Mutating a minibinder against a DUF2218 domain-containing protein

The target is a DUF2218 domain-containing protein, shown whole or in part: MTNPTTTSAAASVPTSHGSRYLQQLCKHWAHNLKVEFTADHGTVTFPKDARGADFPGDAVATFDAAADALTVRIDASSPEQLEALKGAVARHLDRFAFREAPLAFDWR

The starting design is an 83-residue minibinder: QDPTVSAEAVLAVIRRHNGHLAEIFRDFVEWFREKYGLGRPLTLREMRRAVREFAERMSPLYRMDALYADLLALLDSPDAASQ

Computed backbone of the complex, before any changes:
């Protein structure tokens, strides 16, 4: 459980397919967002005004793939932006993870 | 008796629209075969079902209208199984 004023969170998602999901997700978001990635590391930047929003600042999601887990970290500008991005990340990853969805996100 | 259809013909259509979707579809068909216990190439009927399920799953993330229409046109052609 994150603190009430926390704007960052991380989850370790158990999966043997983390690199595949990371690359699929990053390729999907690269169409409209600033994305940099390799097979085992990626970052996605979410503008503060995305989808007509007015958040205090940009957010960044960071993905790291290991053999048995995909680690997701979100650094947001507000608790509201953080919660929105947790949802977006989970929904997108679940679409790519058709073999094993829903994925288990233990946000801390 | 249902004729089989080449996954490569379907992948070629998908690739014209989006190469990343084609990569996802290849993995999706493998999963579809495992899910339904199919140890052989998909029949035309099975491929139509796989294409529909794929389009439904990916439509929240990708625009599927034109792609799905092209896939149905491929699969509904008189010679689909011979392609």
């Amino acid at each position: 459980m994150t603190n009430p004023t926390t704007t960052s969170a991380a989850a370790s998602v158990p999966t043997s397919h983390g690199s595949r999901y990371l690359q699929q997700l990053c390729k999907h978001w690269a169409h409209n967002l600033k994305v940099e990635f390799t097979a085992d590391h990626g970052t996605v930047t979410f503008p503060k005004d995305a989808r007509g929003a007015d958040f205090p600042g940009d957010a960044v999601a960071t993905f790291d793939a290991a053999a048995d887990a995909l680690t997701v970290r979100i650094d947001a500008s507000s608790p509201e932006q953080l919660e929105a991005l947790k949802g977006a990340v989970a929904r997108h990853l679940d679409r790519f993870a058709f073999r094993e969805a829903p994925l288990a996100f233990d946000w801390r | 008796q249902d004729p089989t259809v080449s996954a490569e013909a379907v992948l070629a259509v998908i690739r014209r629209h989006n190469g990343h979707l084609a990569e996802i579809f290849r993995d999706f068909v493998e999963w579809f075969r495992e899910k339904y216990g199919l140890g052989r190439p998909l029949t035309l009927r099975e491929m139509r079902r796989a294409v529909r399920e794929f389009a439904e799953r990916m439509s929240p993330l990708y625009r599927m209208d034109a792609l799905y229409a092209d896939l149905l046109a491929l699969l509904d052609s008189p010679d689909a199984a011979s392609q």

The site is mostly helical and rich in basic and aromatic side chains. One stretch of the target supplies R20, Q24, K27, H28 and H31. Another supplies R91, H92, D94, R95 and F96, then runs into a loop bearing F98, R99 and A101. The binder faces this surface with its second and third helices.

All structures and outcomes here are computed, and none has been confirmed by experiment. Each variant is made from the best design so far, called the template, and compared with it.

The first mutation is W31I, in helix 2, where the binder's tryptophan lies against target F98 and R99. The target is predicted to associate far less readily with this variant than with the template. No reliable bound arrangement emerges, so the cause must be inferred: a short, branched isoleucine probably cannot cover those two side chains as a broad ring does.

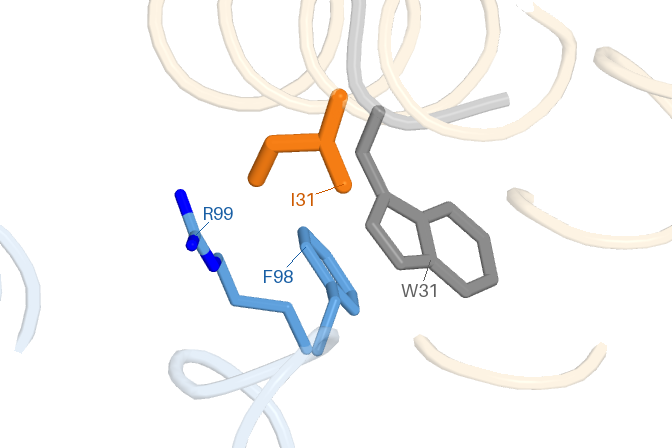
W31I beside target F98 and R99, with the old side chain in gray, the new one in orange and target residues in blue. Dashes in these pictures mark polar contacts in a single prediction; the text goes by what most predictions agree on, which may be fewer bonds.

R57K changes a helix 3 arginine that hydrogen bonds to the backbone of target D94 and R95 and rests against R95 and F98. Its own backbone also bonds to R95. One would expect this variant to bind much more weakly than the template. Lysine keeps the positive charge, yet the binder cannot be placed with confidence, which suggests that charge alone is not what arginine contributes.

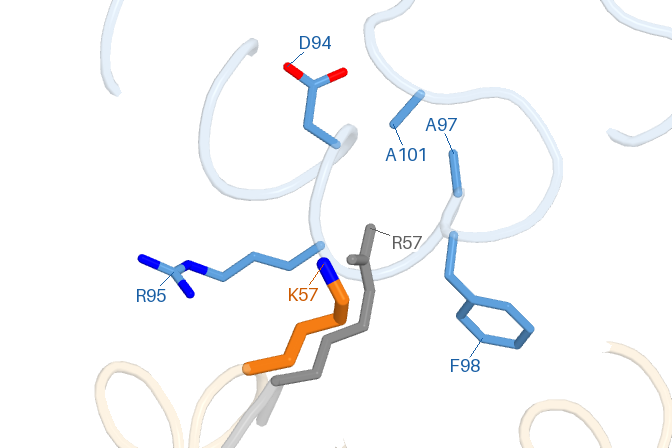
R57K with target D94, R95, F98 and A101.

R57V puts a small hydrophobic residue in place of the same arginine. The variant seems, in the prediction, to bind about as strongly as the template, which is retained. Valine only grazes target R95 and F98, so the arginine's hydrogen bonds appear dispensable. The contacts do not explain why valine is tolerated when lysine is not.

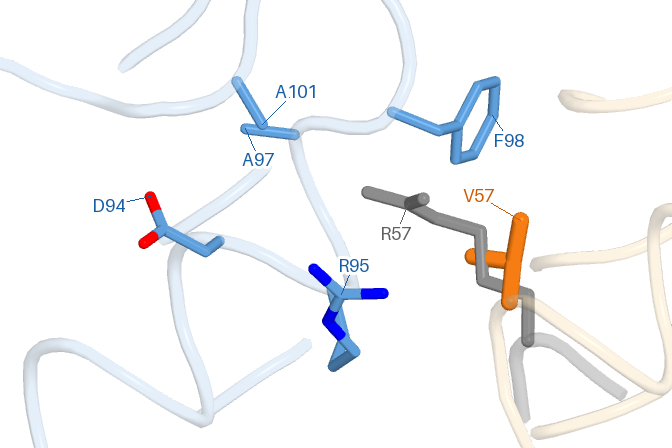
R57V with target D94, R95, F98 and A101.

H20N alters a helix 2 histidine that leans on target K27. With this mutation, the modelled complex seems more tightly bound, and the variant becomes the template. Asparagine keeps the K27 contact and adds a hydrogen bond to the backbone of target Q24. Its compact amide probably suits that backbone group better than the histidine ring does.

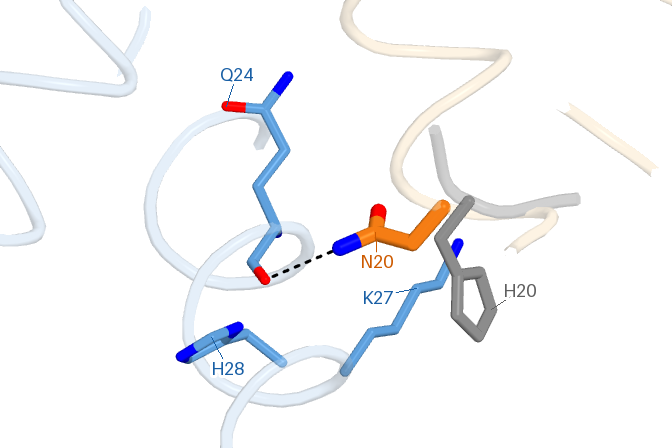
H20N with target Q24, K27 and H28.

R57W returns to the binder's arginine, which in this template bonds to the backbone of target D94 and still lies against R95 and F98. The target is predicted to associate more readily with this variant, so W57 is carried forward alongside N20. Tryptophan keeps the bond from its own backbone to R95, bonds to the backbone of R95, and contacts A101 as well as R95 and F98. The likely gain is broader coverage of the target loop by a rigid ring that can also donate a hydrogen bond.

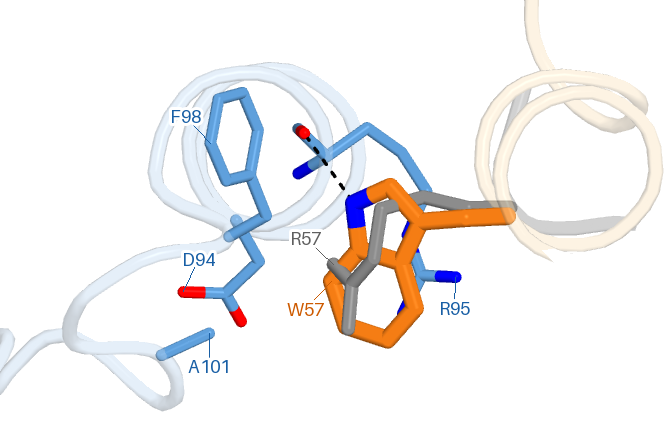
R57W with target D94, R95, F98 and A101.

L61N/Y62L changes two neighbours. Binder L61, in helix 3, sits against target H92, R95 and F96, while Y62, in the following loop, touches target H28. One would expect the variant to bind far more weakly than the template. L62 still reaches H28, but N61 retains only R95, and binder P60 loses its own contact with R95. A polar amide probably fits the aromatic patch poorly, although the effects of the two mutations cannot be separated.

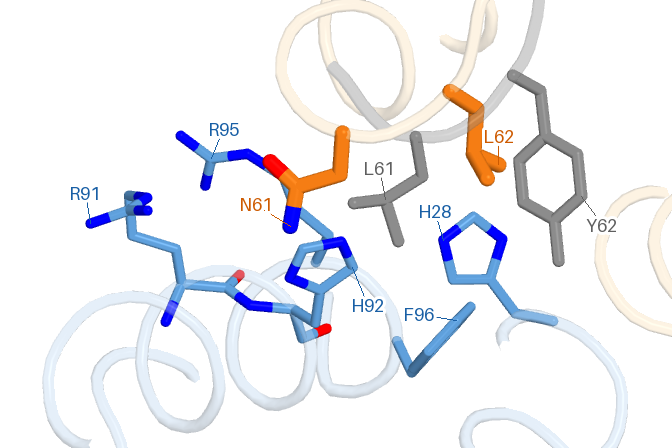
L61N/Y62L with target H28, H92, R95 and F96.

D27S/L61D replaces that leucine together with a helix 2 aspartate, which forms salt bridges with target R20 and R99 and touches F98. The prediction is that this variant binds much less strongly than the template, and it yields no dependable placement. Either mutation could be responsible: serine cannot form salt bridges, and aspartate at 61 would bring a charge against target F96, where shedding its water is likely to be costly.

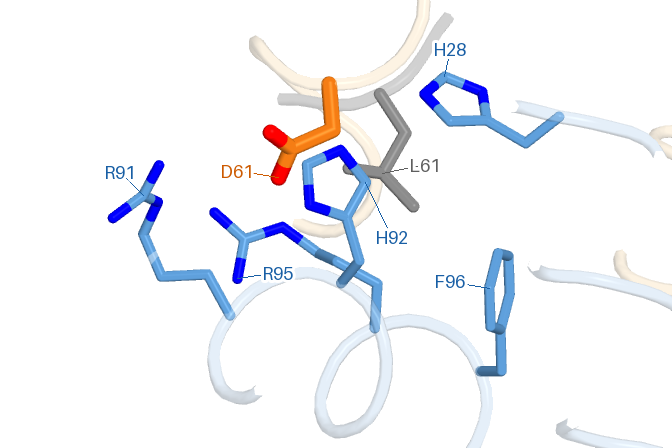
L61D with target H28, H92, R95 and F96.

E34D shortens a helix 2 glutamate that forms a salt bridge with target R99. The modelled complex seems just as tightly bound, and the template stays. D34 makes no lasting contact, and binder D27 also loses its hold on target F98 and R99. Losing both salt bridges to R99 at so little cost suggests that they contribute modestly, as is common for charge pairs exposed to water.

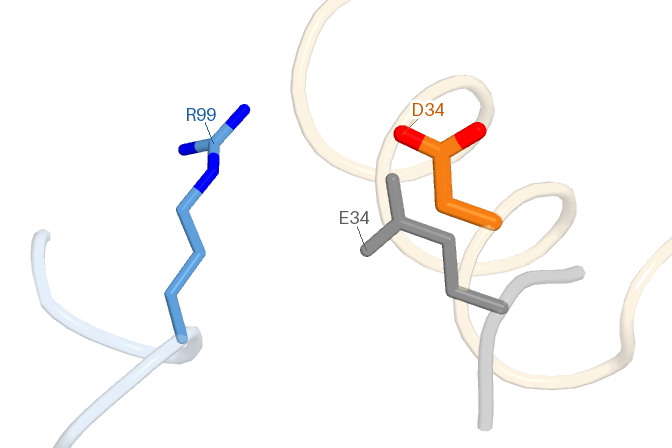
E34D with target R99.

R63H changes a binder loop residue that has no stable contact with the target. The target is predicted to associate about as readily with this variant as with the template, and the mutation is not kept. Histidine makes no stable contact either, which probably accounts for the unchanged result.

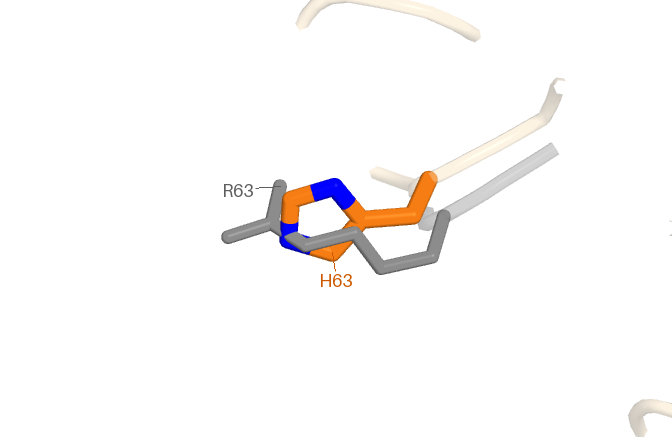
R63H, with no target residue near enough to be drawn.

M58E replaces a helix 3 methionine that nestles against target R95 and F96. One would expect this variant to bind far more weakly than the template. Glutamate might look like a partner for R95, but no trustworthy complex emerges. The position probably needs a nonpolar side chain against F96, even with a positive charge nearby.

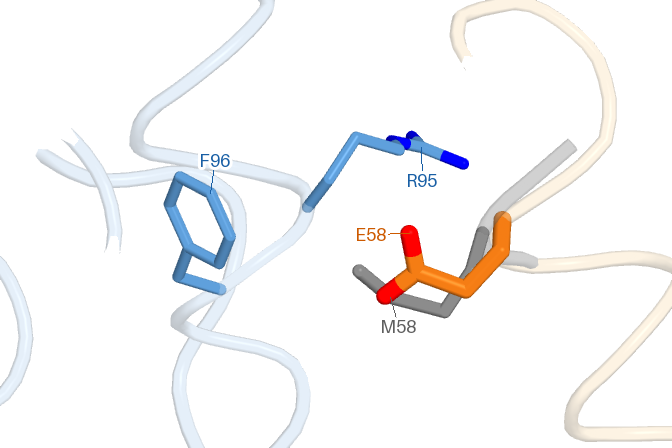
M58E, overlaid on the template's pose, with target R95 and F96.

E23D shortens a helix 2 glutamate that pairs with target K27 in the starting design but has no steady partner in the current template. The variant seems, by prediction, to bind about as strongly, and E23 stays. Aspartate finds no partner either, so side-chain length appears to matter little here.

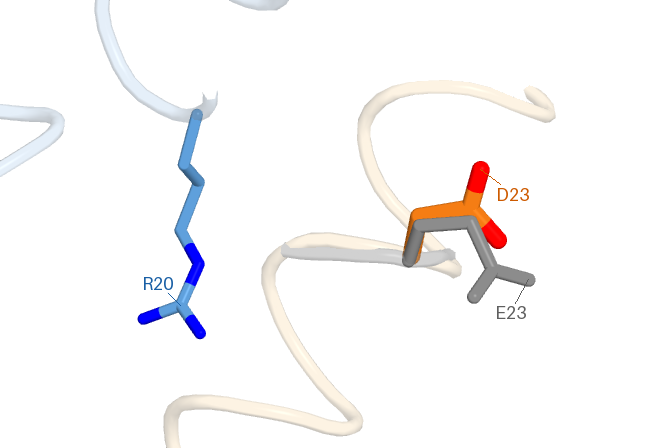
E23D with target R20.

E34Q/L61H neutralizes the binder glutamate that pairs with target R99 and swaps the leucine lying on target H92, R95 and F96 for histidine. With these mutations, the modelled complex seems much more loosely bound. Q34 has no lasting contact, and H61 keeps H92 and R95 but loses F96. Since E34D gives up the same salt bridge at little cost, L61H is the likelier cause, though it is not tested alone.

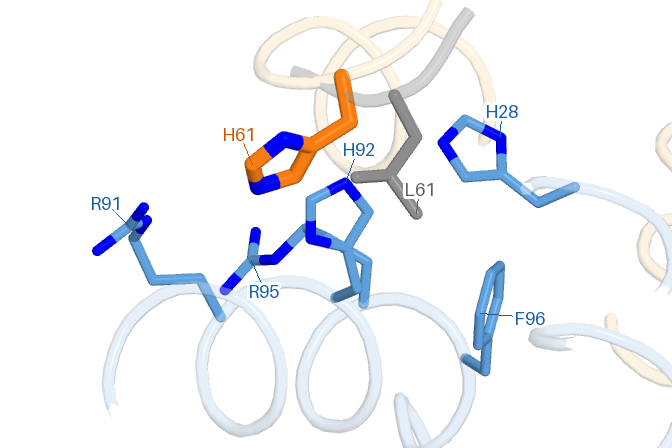
L61H with target H28, H92, R95 and F96.

E23Q/I24V makes two changes in helix 2, at the unpartnered glutamate and at an isoleucine that touches target Q24 and F96. The target is predicted to associate about as readily with this variant as with the template, and neither mutation is carried forward. Q23 remains without a steady partner, while valine keeps both of the isoleucine's contacts. A slightly smaller branched hydrophobic residue apparently serves as well.

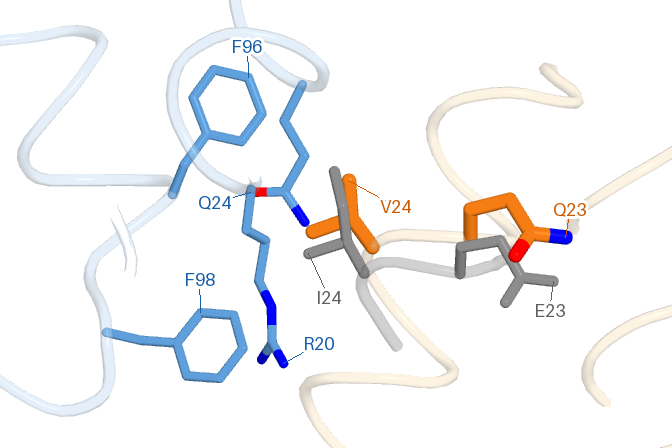
E23Q/I24V with target R20, Q24, F96 and F98.

E30Y/L61E changes a helix 2 glutamate that only brushes target R99, along with the leucine facing target H92, R95 and F96. One would expect the variant to bind much more weakly than the template. Its position on the target is too uncertain to read contacts from. Every variant that puts a polar or charged residue at 61 fares badly, which points to a need for hydrophobic packing there, although each also carries a second mutation.

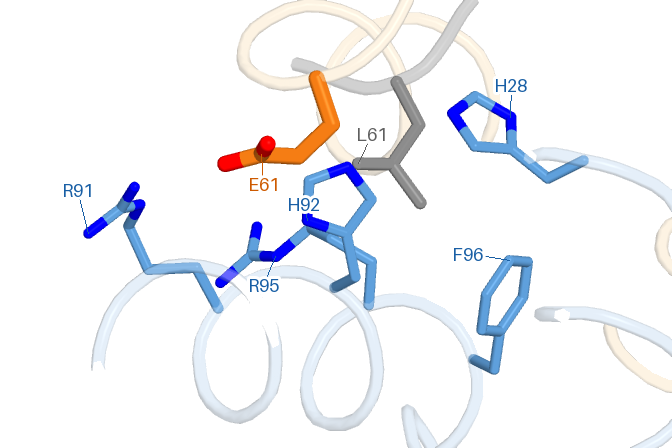
L61E, overlaid on the template's pose, with target H28, H92, R95 and F96.

N18D/W31Y alters a binder loop asparagine in slight contact with target H31, and the binder tryptophan that lies on target F98 and R99. This variant seems, in the prediction, to bind more strongly, and it becomes the template. D18 hydrogen bonds to target H31, and binder Y31 keeps the contacts with F98 and R99. A carboxylate is a good acceptor for a histidine hydrogen bond, and tyrosine, unlike isoleucine, preserves an aromatic face. The gain could come from either mutation or both.

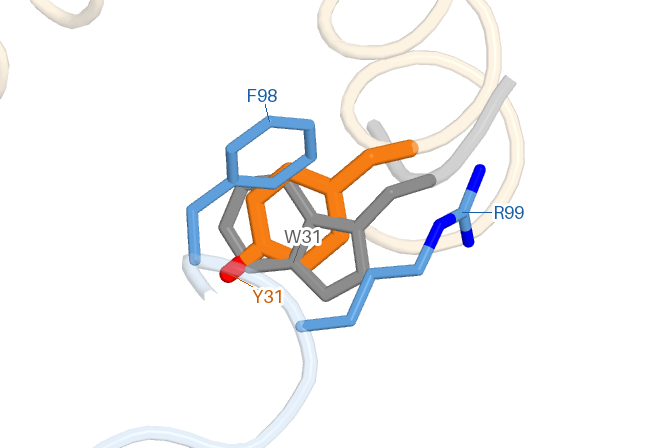
W31Y with target F98 and R99.

F28Y adds a hydroxyl to a helix 2 phenylalanine that rests on target F98. The modelled complex seems just as tightly bound, so the template keeps F28. Tyrosine makes the same contact and gains no hydrogen bond to the target, suggesting that the ring does the work in both cases.

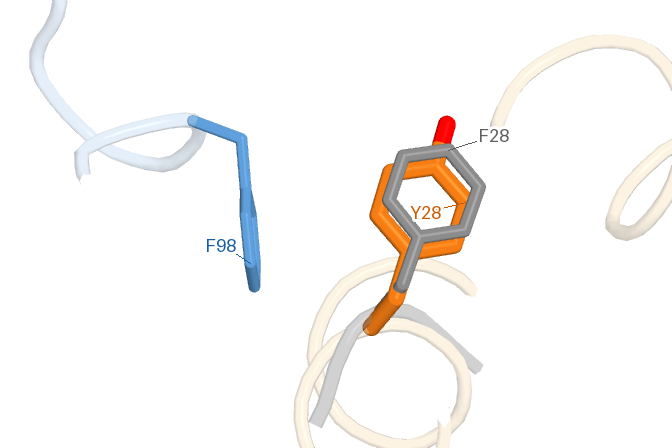
F28Y with target F98.

The best design overall carries N18D/H20N/W31Y/R57W. It has a confidently modelled interface and is predicted to bind far better than the starting design.

Its sequence is: QDPTVSAEAVLAVIRRHDGNLAEIFRDFVEYFREKYGLGRPLTLREMRRAVREFAEWMSPLYRMDALYADLLALLDSPDAASQ

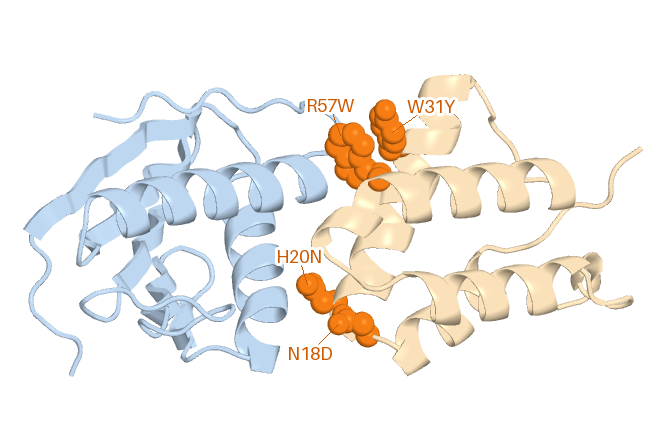
The whole final complex, with the target in pale blue, the binder in pale orange and the N18D/H20N/W31Y/R57W side chains as orange spheres.

Against this target, the predictions favor a hydrophobic and aromatic centre that covers target F96 and F98 and the adjoining arginines R95 and R99. On the binder, M58 and L61 appear to carry the packing against F96, supported by isoleucine or valine at 24. Against F98, the favored residues are tyrosine or tryptophan at 31, phenylalanine or tyrosine at 28, and tryptophan at 57, which also reaches target A101.

Around that centre, the predictions favor short polar side chains with specific hydrogen bond partners: binder N20 for the backbone of target Q24, and possibly D18 for target H31. Binder D27 complements target R20 and R99 and is reasonable to keep, though its contribution is never isolated. Binder positions 23, 34 and 63 tolerate the single mutations tried there.

The changes to avoid, by these predictions, are isoleucine in place of the ring at binder position 31, lysine at 57, glutamate at 58, and probably any polar or charged residue at 61. Although the site is rich in positive charge, acidic side chains seem to belong at its rim, with nonpolar ones covering its phenylalanines.